The surface of this target sets a mixed chemical problem. Its helices present nonpolar side chains (Leu16, Leu19, Ile59, Leu60, Phe61 and Phe64) that a binder can cover with nonpolar groups of its own. Charged residues are set among them: Lys52, Lys56 and Lys63 are basic, and Asp17, Glu20 and Asp53 are acidic. A binder must therefore bury greasy surface without stranding charges or placing like charges together.

The target is a PIN domain nuclease from the TACK group, possibly one domain of a longer protein. The binder is a 67-residue minibinder. Its helix 1 and helix 3 supply most of the contacts, and its C-terminal residue supplies a few more. All structures and binding effects described here were computed, not measured, and should be read as predictions.

Target sequence: MRDSYLLDSSAIYPLLDYLEATDTEKIHILRLTLYEIGNIIWKEHYLFKRIKDAEKTCILFHKFLSSLRILEDPPMNESMKIAVNRGLSFYDACYIAASEKHGLTLVSNDSKILKNSSAISFNDFRERTR

Starting binder sequence: MKSKTERILREMMDFLLELTEEEAEEIDDPEEKEEAKKEVREVKSKIEKAYKEGKYGEAISILLKFL

The two are predicted to dock like this:
Amino acid sequence: MRDSYLLDSSAIYPLLDYLEATDTEKIHILRLTLYEIGNIIWKEHYLFKRIKDAEKTCILFHKFLSSLRILEDPPMNESMKIAVNRGLSFYDACYIAASEKHGLTLVSNDSKILKNSSAISFNDFRERTR
Amino acid sequence: MKSKTERILREMMDFLLELTEEEAEEIDDPEEKEEAKKEVREVKSKIEKAYKEGKYGEAISILLKFL
């Protein structure tokens, strides 16, 4: 069985640093991931003032994320069931629901996701794909 | 062999740098214009050096910090 992965937004920046060693044909994200990254860029620009040009930064990330395999977000009820049963945010549950539905290994640095799913950290992902 | 994603990102980074050069040319104040143009040239040079060394993650990081 070929290993294929679903990355949440916490794994996107580390993926850029590891891009040379990554088979991007095996990398999935959700449509939701685009919005989460867009919001991070907005915060980095507006709140933290670490990005001067949010629009150009957004263009770069949009192109990057669009080059990966984008899955449609899971049905709301499937994600909500996981959120309620595991005490997670709805957005965290979306990633878990999608990974389980599609048989993908979820990659996340979020502690709640790591504790409440079969997800692996980005460091573990790096070890598996070395 | 470079991945599809690496090729796409390199093309987009080149496009964004070209756009930034065009914006610098439109700056009215001569001193600000020349400083902006110098900054773009310096960033392009650092990025190209990283590419020649096969350090694609570093090249992307350089552009992100510039933006």

In the starting design, binder Thr5, Leu9, Met12 and Leu16 lay along one side of helix 1 against the target. Glu23, further along that helix, formed a salt bridge with target Lys56. Tyr56, Gly57, Ile60 and Leu64 contributed from helix 3, and Leu67 closed the interface near Lys52, Asp53 and Lys56.

**Mutant 1: M12V and Y56L**

The first mutant combined M12V in helix 1 with Y56L in helix 3, and the pair was expected to enhance affinity greatly. Both edits were carried forward. Met12 had packed against target Ile59, Leu60 and Lys63, and the smaller Val12 kept all three contacts. Tyr56 had rested on Glu20 and made a backbone hydrogen bond to it; Leu56 kept the packing but lost that bond. Glu6 also lost its packing on Leu19. These contacts do not explain so large a predicted gain, and the two edits were not separated.

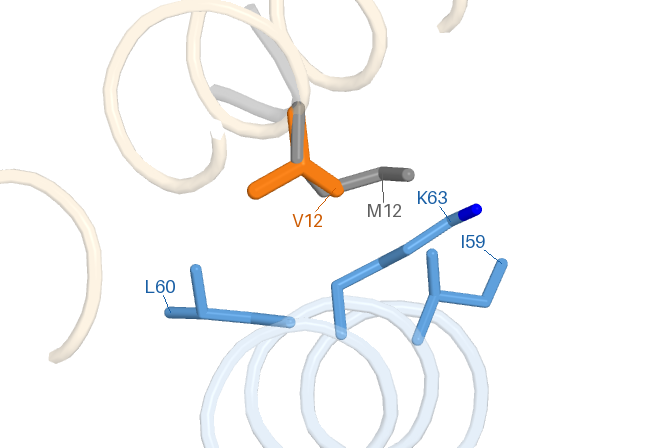
Close-up of M12V, with the old side chain in gray, the new one in orange and target Ile59, Leu60 and Lys63 in blue. Throughout, dashed lines are the polar contacts of just the one model drawn; the description keeps to bonds found in a majority of the models.

**Mutant 2: G54K and L63P**

G54K changed a loop residue at the edge of the interface, near target Glu20, and L63P changed a helix 3 residue close to Leu60. Predicted affinity was much lower than for the best design so far, which stayed unchanged. Lys54 remained only marginally in touch with Glu20, while Pro63 lost the slight contact with Leu60. Val12 no longer packed on Ile59, and the backbone hydrogen bond from Gly57 to Glu20 was gone. Proline disfavors the interior of a helix, so L63P may have disturbed helix 3, although G54K was not tested alone.

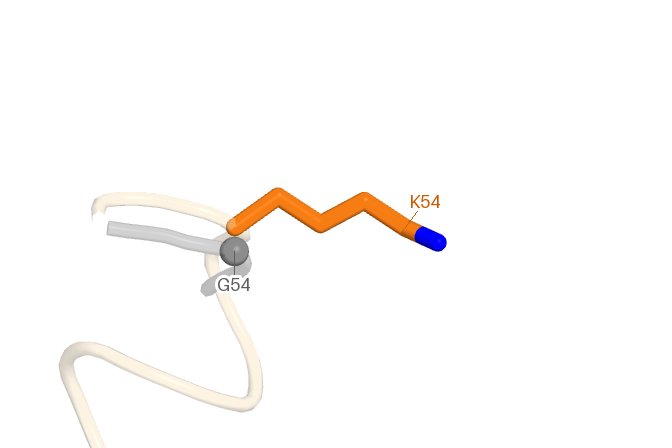
Close-up of G54K, with no target residue close enough to be drawn.

**Mutant 3: T5P and L67I**

This mutant carried T5P near the start of helix 1 and L67I at the C-terminus. It was a far poorer predicted binder than the best design so far, and neither edit was kept. Thr5 had hydrogen-bonded to target Thr24 and Ser67 and packed on Leu19, Thr24, Phe64 and Ser67; Pro5 packed on Thr24, Ser67 and Leu68. Ile67 kept its packing on Lys56 but lost the backbone hydrogen bonds to Lys52 and Asp53. Gly57 lost its bond to Glu20 as well. Against these losses, Leu9 gained packing on Leu60 and Arg10 a salt bridge with Glu20, while Glu6 came close to Glu20, a like charge. With changes in both directions, the contacts do not settle the cause.

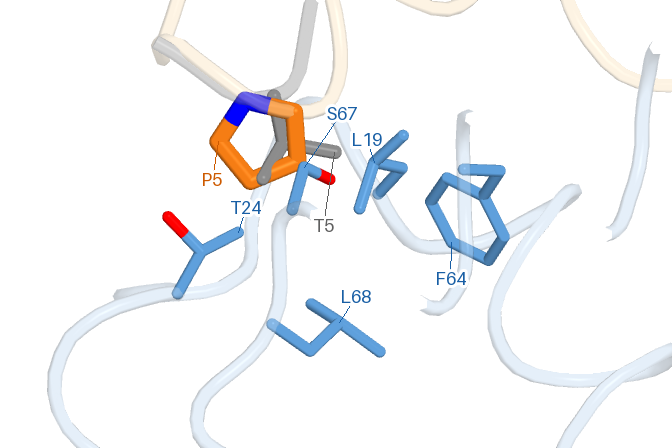
Close-up of T5P, with target Leu19, Thr24, Phe64, Ser67 and Leu68.

**Mutant 4: E23W and G54S**

E23W replaced an acidic residue of helix 1, and G54S placed a small polar side chain in the loop near Glu20. The predicted effect was strongly negative, and the best design so far was retained. Glu23 had formed a salt bridge with target Lys56, despite sitting near the like-charged Asp53. Trp23 made no lasting contact with the target. Ser54 stayed at the fringe of Glu20, Gly57 lost its backbone bond to that residue, and Glu6 moved close to it. Loss of the charge pairing with Lys56 is a plausible contributor, since neutral tryptophan cannot replace it.

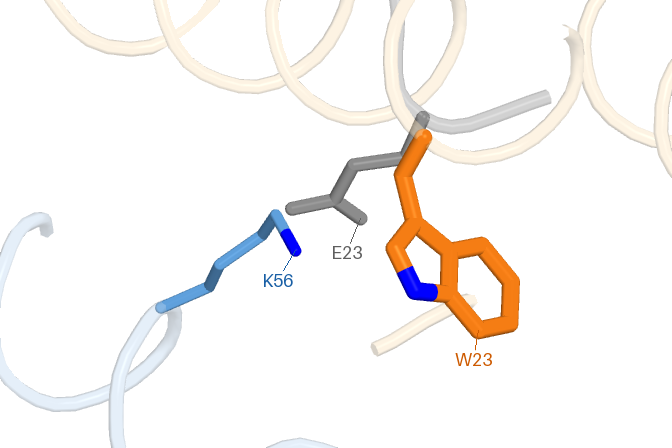
Close-up of E23W in the mutant that also carried G54S, with target Lys56.

**Mutant 5: E23W and K55R**

E23W appeared again, now beside K55R, a loop edit that preserved positive charge. This mutant too was expected to reduce affinity greatly, so neither edit was adopted. Trp23 again lacked a steady target contact, and the salt bridge to Lys56 was again absent. Arg55 touched Glu20 as lightly as Lys55 had. The repeated result with a different partner fits a cost from losing the acid at position 23, but E23W was never isolated.

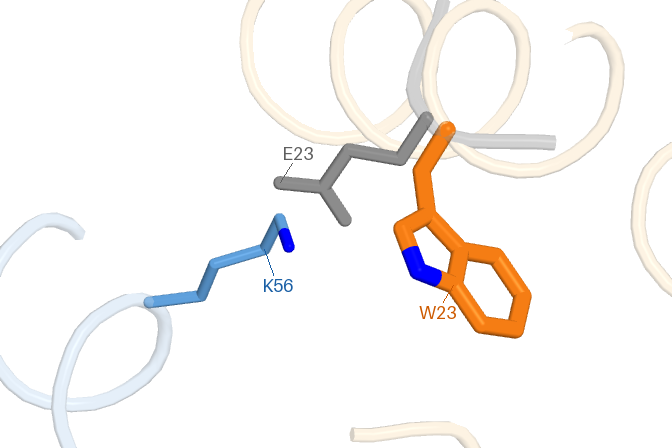
Close-up of E23W in the mutant that also carried K55R, with target Lys56.

**Mutant 6: L16F and E23K**

Two helix 1 positions facing Lys56 changed here: L16F enlarged a nonpolar side chain, and E23K reversed a charge. Predicted affinity was far lower, and the best design so far did not change. Leu16 had packed on target Lys56, Ile59 and Leu60, while Glu23 had paired with Lys56. The mutant could not be placed reliably on the target, so its new contacts cannot be read. Putting Lys23 near Lys56 would be expected to replace attraction with repulsion; the share due to Phe16 is unknown.

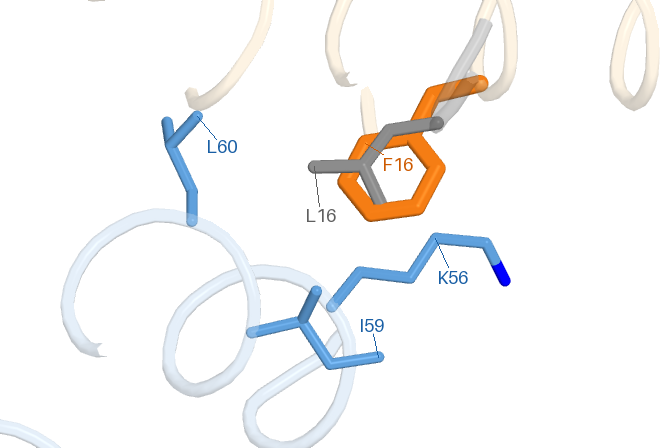
Close-up of L16F, with target Lys56, Ile59 and Leu60.

**Mutant 7: T5M and L16W**

T5M exchanged a small polar residue for a longer nonpolar one, and L16W put a bulky aromatic ring in the middle of helix 1. The mutant was a much poorer predicted binder, and both edits were dropped. Thr5 had combined hydrogen bonds to target Thr24 and Ser67 with packing on nearby residues, and Leu16 had covered Lys56, Ile59 and Leu60. No dependable binding arrangement was predicted for the mutant. Tryptophan may be too large for the space leucine filled, but the effect of T5M cannot be separated from it.

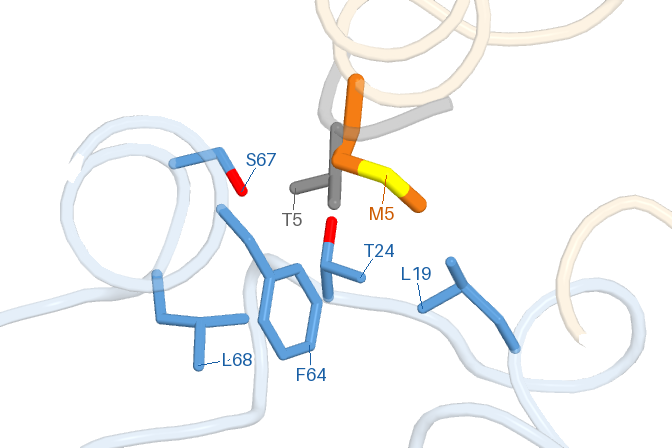
Close-up of T5M, with target Leu19, Thr24, Phe64, Ser67 and Leu68.

**Mutant 8: L9A and L67F**

L9A trimmed a helix 1 side chain, and L67F enlarged the one at the C-terminus. The predicted effect was negative and large, leaving the best design so far in place. Leu9 had packed on target Phe64; Ala9 made no stable contact. Phe67 kept the backbone hydrogen bonds to Lys52 and Asp53 and the packing on Lys56, and added packing on Asp53. Val12 lost Ile59. Since position 67 kept its contacts, the lost nonpolar cover over Phe64 is the likelier source of the penalty, though this remains an inference.

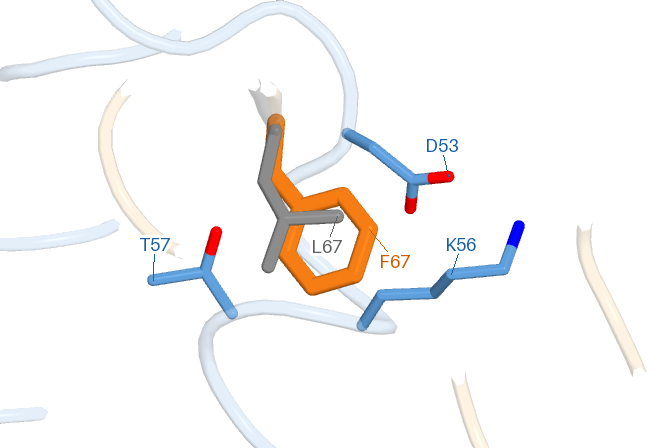
Close-up of L67F, with target Asp53, Lys56 and Thr57.

**Mutant 9: L16F, L19F, E23D and L56E**

Four edits were combined: L16F and L19F enlarged nonpolar residues of helix 1, E23D shortened an acid, and L56E introduced an acid in helix 3. The mutant was expected to reduce affinity greatly, and none of the four was retained. Leu16 and Leu19 had both packed on target Lys56, Glu23 had paired with it, and Leu56 had rested on Glu20. The mutant's pose was too uncertain to show what replaced these contacts. Glu56 would bring negative charge toward Glu20, a likely liability, but no single edit can be blamed.

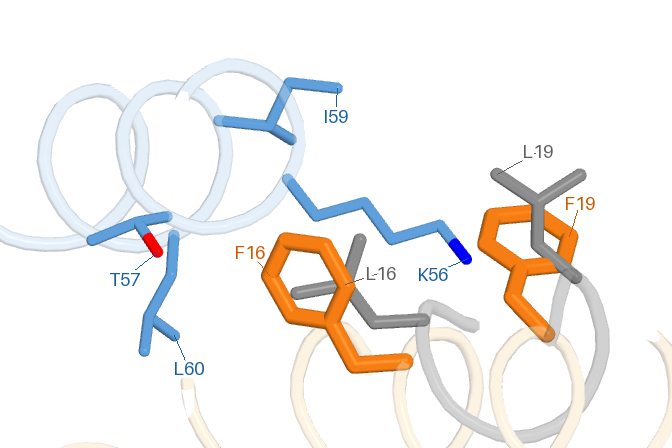
Close-up of L16F and L19F, with target Lys56, Thr57, Ile59 and Leu60.

**Mutant 10: G54A and I60V**

G54A added a methyl group in the loop near target Glu20, and I60V slightly shortened a nonpolar side chain in helix 3. This was a better predicted binder than the best design so far, by a clear margin, and both edits were carried forward. Ala54 stayed on the margin of Glu20, as Gly54 had, and Val60 kept the packing of Ile60 on Leu16. The listed contacts were thus unchanged and do not explain the gain. They show only that valine was sufficient to maintain the contact with Leu16.

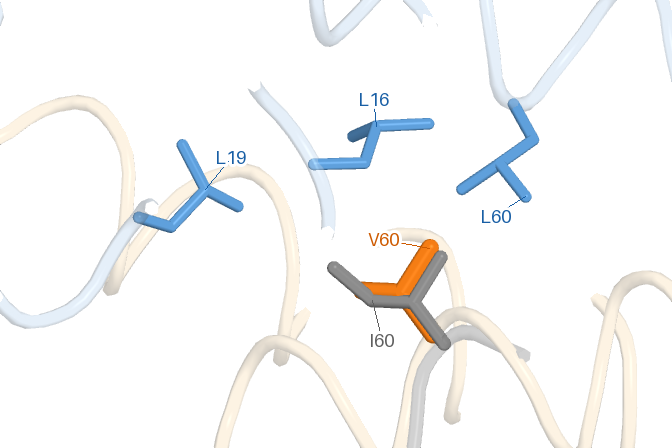
Close-up of I60V, with target Leu16, Leu19 and Leu60.

**Mutant 11: L16V and L67D**

L16V shortened the central helix 1 leucine, and L67D placed an acid at the C-terminal position. Predicted affinity was much lower, and the best design so far stood. Leu16 had packed on target Lys56, Ile59 and Leu60; Leu67 had packed on Lys56 and made backbone hydrogen bonds to Lys52 and Asp53. No trustworthy pose was available for the mutant. Asp67 could have been repelled by nearby Asp53, although the lysines there would offset some of that, and L16V may have contributed too.

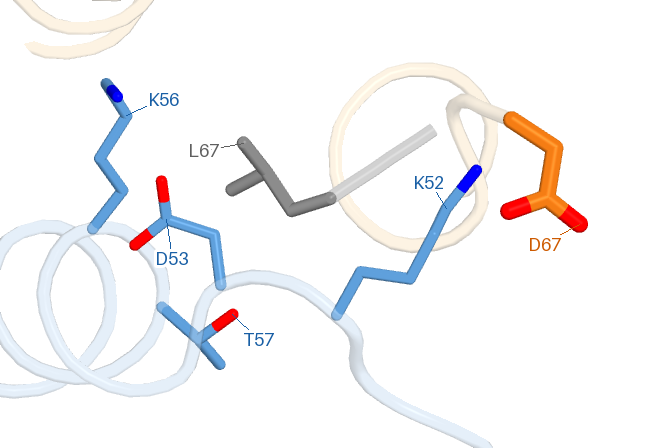
Close-up of L67D laid onto the earlier design's pose, with target Lys52, Asp53, Lys56 and Thr57.

**Mutant 12: T5I, L16M, L64D and L67A**

This mutant joined T5I and L16M in helix 1 with L64D in helix 3 and L67A at the C-terminus. It was a far poorer predicted binder, and all four edits were set aside. Before the change, Thr5 hydrogen-bonded to target Thr24 and Ser67, Leu16 covered Lys56, Ile59 and Leu60, Leu64 packed on Leu60 and Phe61, and Leu67 packed on Lys56. The mutant had no reliable predicted placement. An acid at position 64 is poorly suited to nonpolar Leu60 and Phe61, which may account for part of the loss.

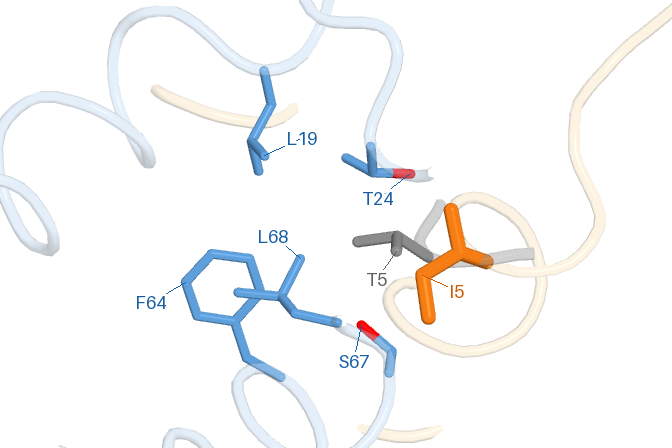
Close-up of T5I laid onto the earlier design's pose, with target Leu19, Thr24, Phe64, Ser67 and Leu68.

**Mutant 13: M13E and K55Q**

M13E put a charge in helix 1 at the edge of target Leu60, and K55Q removed one from the loop near Glu20. The mutant was expected to reduce affinity, plainly though not drastically, and the best design so far was kept. Both new side chains made the same marginal contacts as the old ones. Elsewhere, Phe15 gained packing on Ile59, while Thr5 lost its hydrogen bond to Ser67 and its packing there. A charged Glu13 beside nonpolar Leu60 may have been unfavorable, as may the loss of positive charge near Glu20.

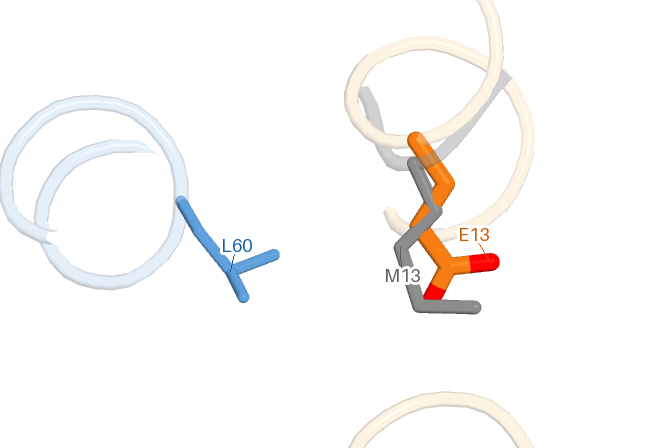
Close-up of M13E, with target Leu60.

**Mutant 14: M1F, L9M, V12Y and F66H**

M1F altered the N-terminus, L9M and V12Y altered helix 1, and F66H altered the end of helix 3. The predicted effect was strongly negative, and none of these edits entered the best design so far. Phe1, like Met1, made no steady contact. Met9 kept Phe64 and added Leu60, but Tyr12 kept only Lys63 of the three residues Val12 had covered, losing Ile59 and Leu60. His66 lost a slight contact with Lys52. Ile8 also lost Ser67, and Leu56 its backbone bond to Glu20. The larger, more polar Tyr12 may have suited this nonpolar patch poorly.

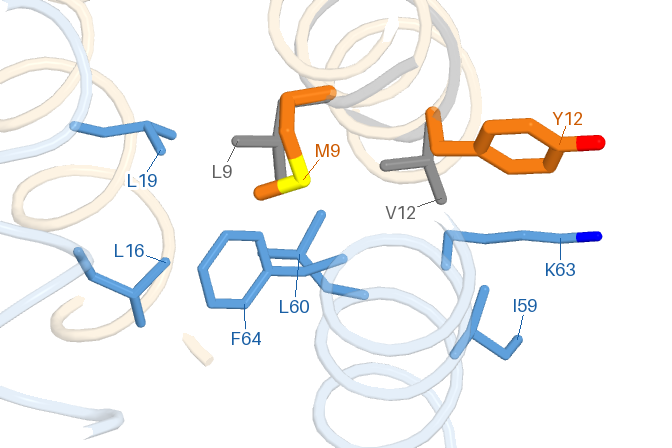
Close-up of L9M and V12Y, with target Leu16, Leu19, Ile59, Leu60, Lys63 and Phe64.

**Mutant 15: T5P, L56Y, F66L and L67I**

T5P and L67I returned, this time with L56Y, which restored the original tyrosine, and F66L. The mutant was a better predicted binder, a clear improvement, and all four edits were carried forward. Pro5 again gave up the hydrogen bonds of Thr5 and packed on target Thr24, Ser67 and Leu68. Ile67 again kept Lys56 without the backbone bonds to Lys52 and Asp53. Tyr56 exchanged its contacts with Glu20 for packing on Leu16 and Leu19, while Leu66 stayed marginal to Lys52. Glu6 gained packing on Leu19 but also neared Glu20, and Ala54 now packed on Glu20. Gly57 lost its bond to Glu20, and Leu64 its packing on Leu60. The aromatic cover over two leucines may have helped, but the contribution of each edit is unresolved.

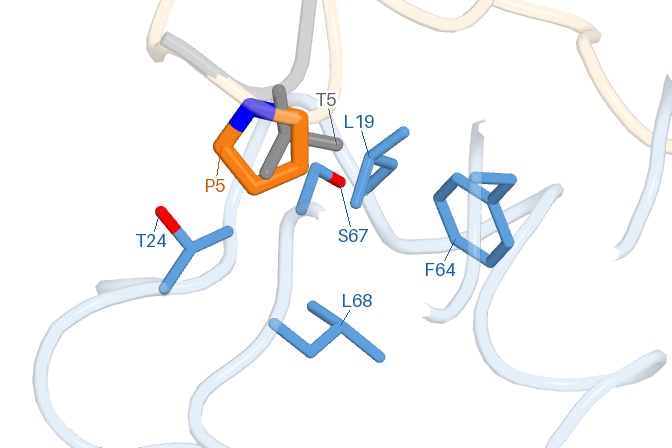
Close-up of T5P in the mutant that also carried L56Y, F66L and L67I, with target Leu19, Thr24, Phe64, Ser67 and Leu68.

**Mutant 16: L16Y and L66D**

L16Y introduced a polar aromatic residue in helix 1, and L66D an acid near target Lys52. Predicted affinity was lower, by a plain margin, so neither edit was adopted. Tyr16 still packed on Lys56 and gained a hydrogen bond to its backbone, but lost Leu60. Asp66 remained barely within reach of Lys52. Lys4, Pro5 and Leu9 gained contacts with Ser67, Phe64 and Leu60 respectively, whereas Ile8 lost Ser67 and Val12 lost Ile59. The new hydrogen bond apparently did not make up for the nonpolar contact lost at Leu60.

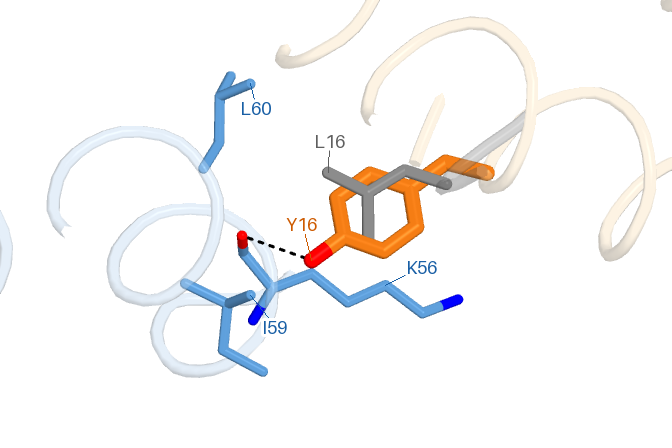
Close-up of L16Y, with target Lys56, Ile59 and Leu60.

**Mutant 17: I8V and E18D**

I8V trimmed a nonpolar helix 1 residue, and E18D shortened an acid that had no steady target contact. Predicted affinity was essentially unchanged, and the best design so far was left as it was. Val8 packed on target Lys63 and Ser67 just as Ile8 had, and Asp18 remained without a steady contact. Such conservative edits, with the contacts preserved, fit a neutral result.

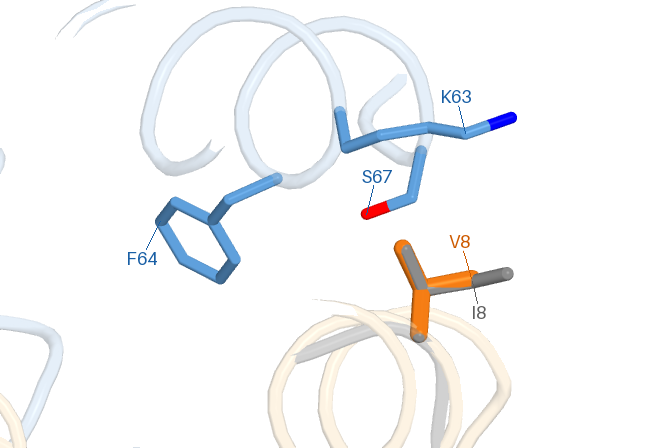
Close-up of I8V, with target Lys63, Phe64 and Ser67.

**Mutant 18: I8L, L9F, T20I and G57R**

I8L, L9F and T20I changed helix 1, while G57R placed a large, positively charged side chain in helix 3. The mutant was expected to reduce affinity greatly, and all four edits were rejected. Ile8 had packed on target Lys63 and Ser67, Leu9 on Phe64, and Thr20 had lain at the edge of Lys56. Gly57 had made backbone hydrogen bonds to Tyr13 and Asp17. The mutant's placement was not predicted with confidence. Arg57 may have been too bulky for a site where glycine's backbone met the target, but the four edits were not separated.

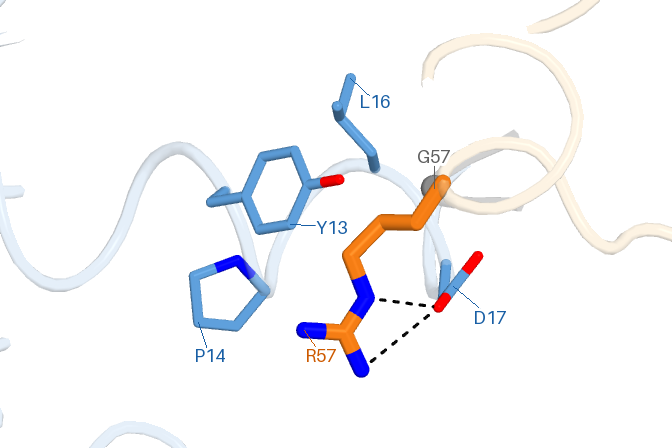
Close-up of G57R, with target Tyr13, Pro14, Leu16 and Asp17.

**The final design and what the target favors**

The best design overall was the one from mutant 15, which also carried the edits of mutants 1 and 10. Its predicted affinity was far higher than that of the starting design, and its modelled interface was confident.

Final binder sequence: MKSKPERILREVMDFLLELTEEEAEEIDDPEEKEEAKKEVREVKSKIEKAYKEAKYGEAVSILLKLI

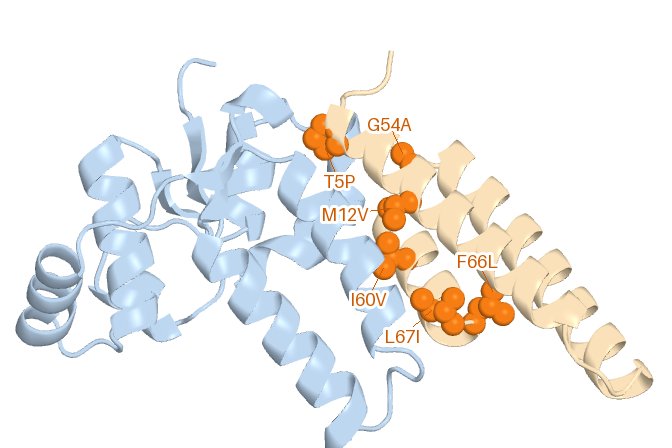
The whole final complex, with the target in pale blue, the binder in pale orange and the side chains that differ from the start as orange spheres.

The predictions favored a nonpolar helix 1 face with an acid at its far end. At position 16, leucine was the consistent choice: phenylalanine, tryptophan, valine, methionine and tyrosine all appeared in poorer predicted binders, though always with other edits. Leucine at position 9 covered Phe64, and no replacement there was favored. Valine suited position 12 beside Ile59, Leu60 and Lys63, whereas tyrosine lost two of those contacts. Position 8 accepted isoleucine or valine. Glutamate at position 23 paired with Lys56, and tryptophan, lysine and aspartate there all came with large predicted losses.

On helix 3, a compact nonpolar residue at position 60, a nonpolar one at 64 and glycine at 57 are the safest choices. Tyrosine at 56 packed on Leu16 and Leu19 in the final design, although leucine also served in earlier ones. Alanine was acceptable at loop position 54.

Positions 5 and 67 call for more caution. Proline and isoleucine there accompanied a large predicted loss in one background and a clear gain in another, so their value seems to depend on the surrounding sequence. The predictions advise against acids facing Leu60 and Phe61, added positive charge near Lys56, proline within helix 3, and oversized side chains at the center of helix 1. Because most edits were tested together, these remain working preferences rather than settled rules.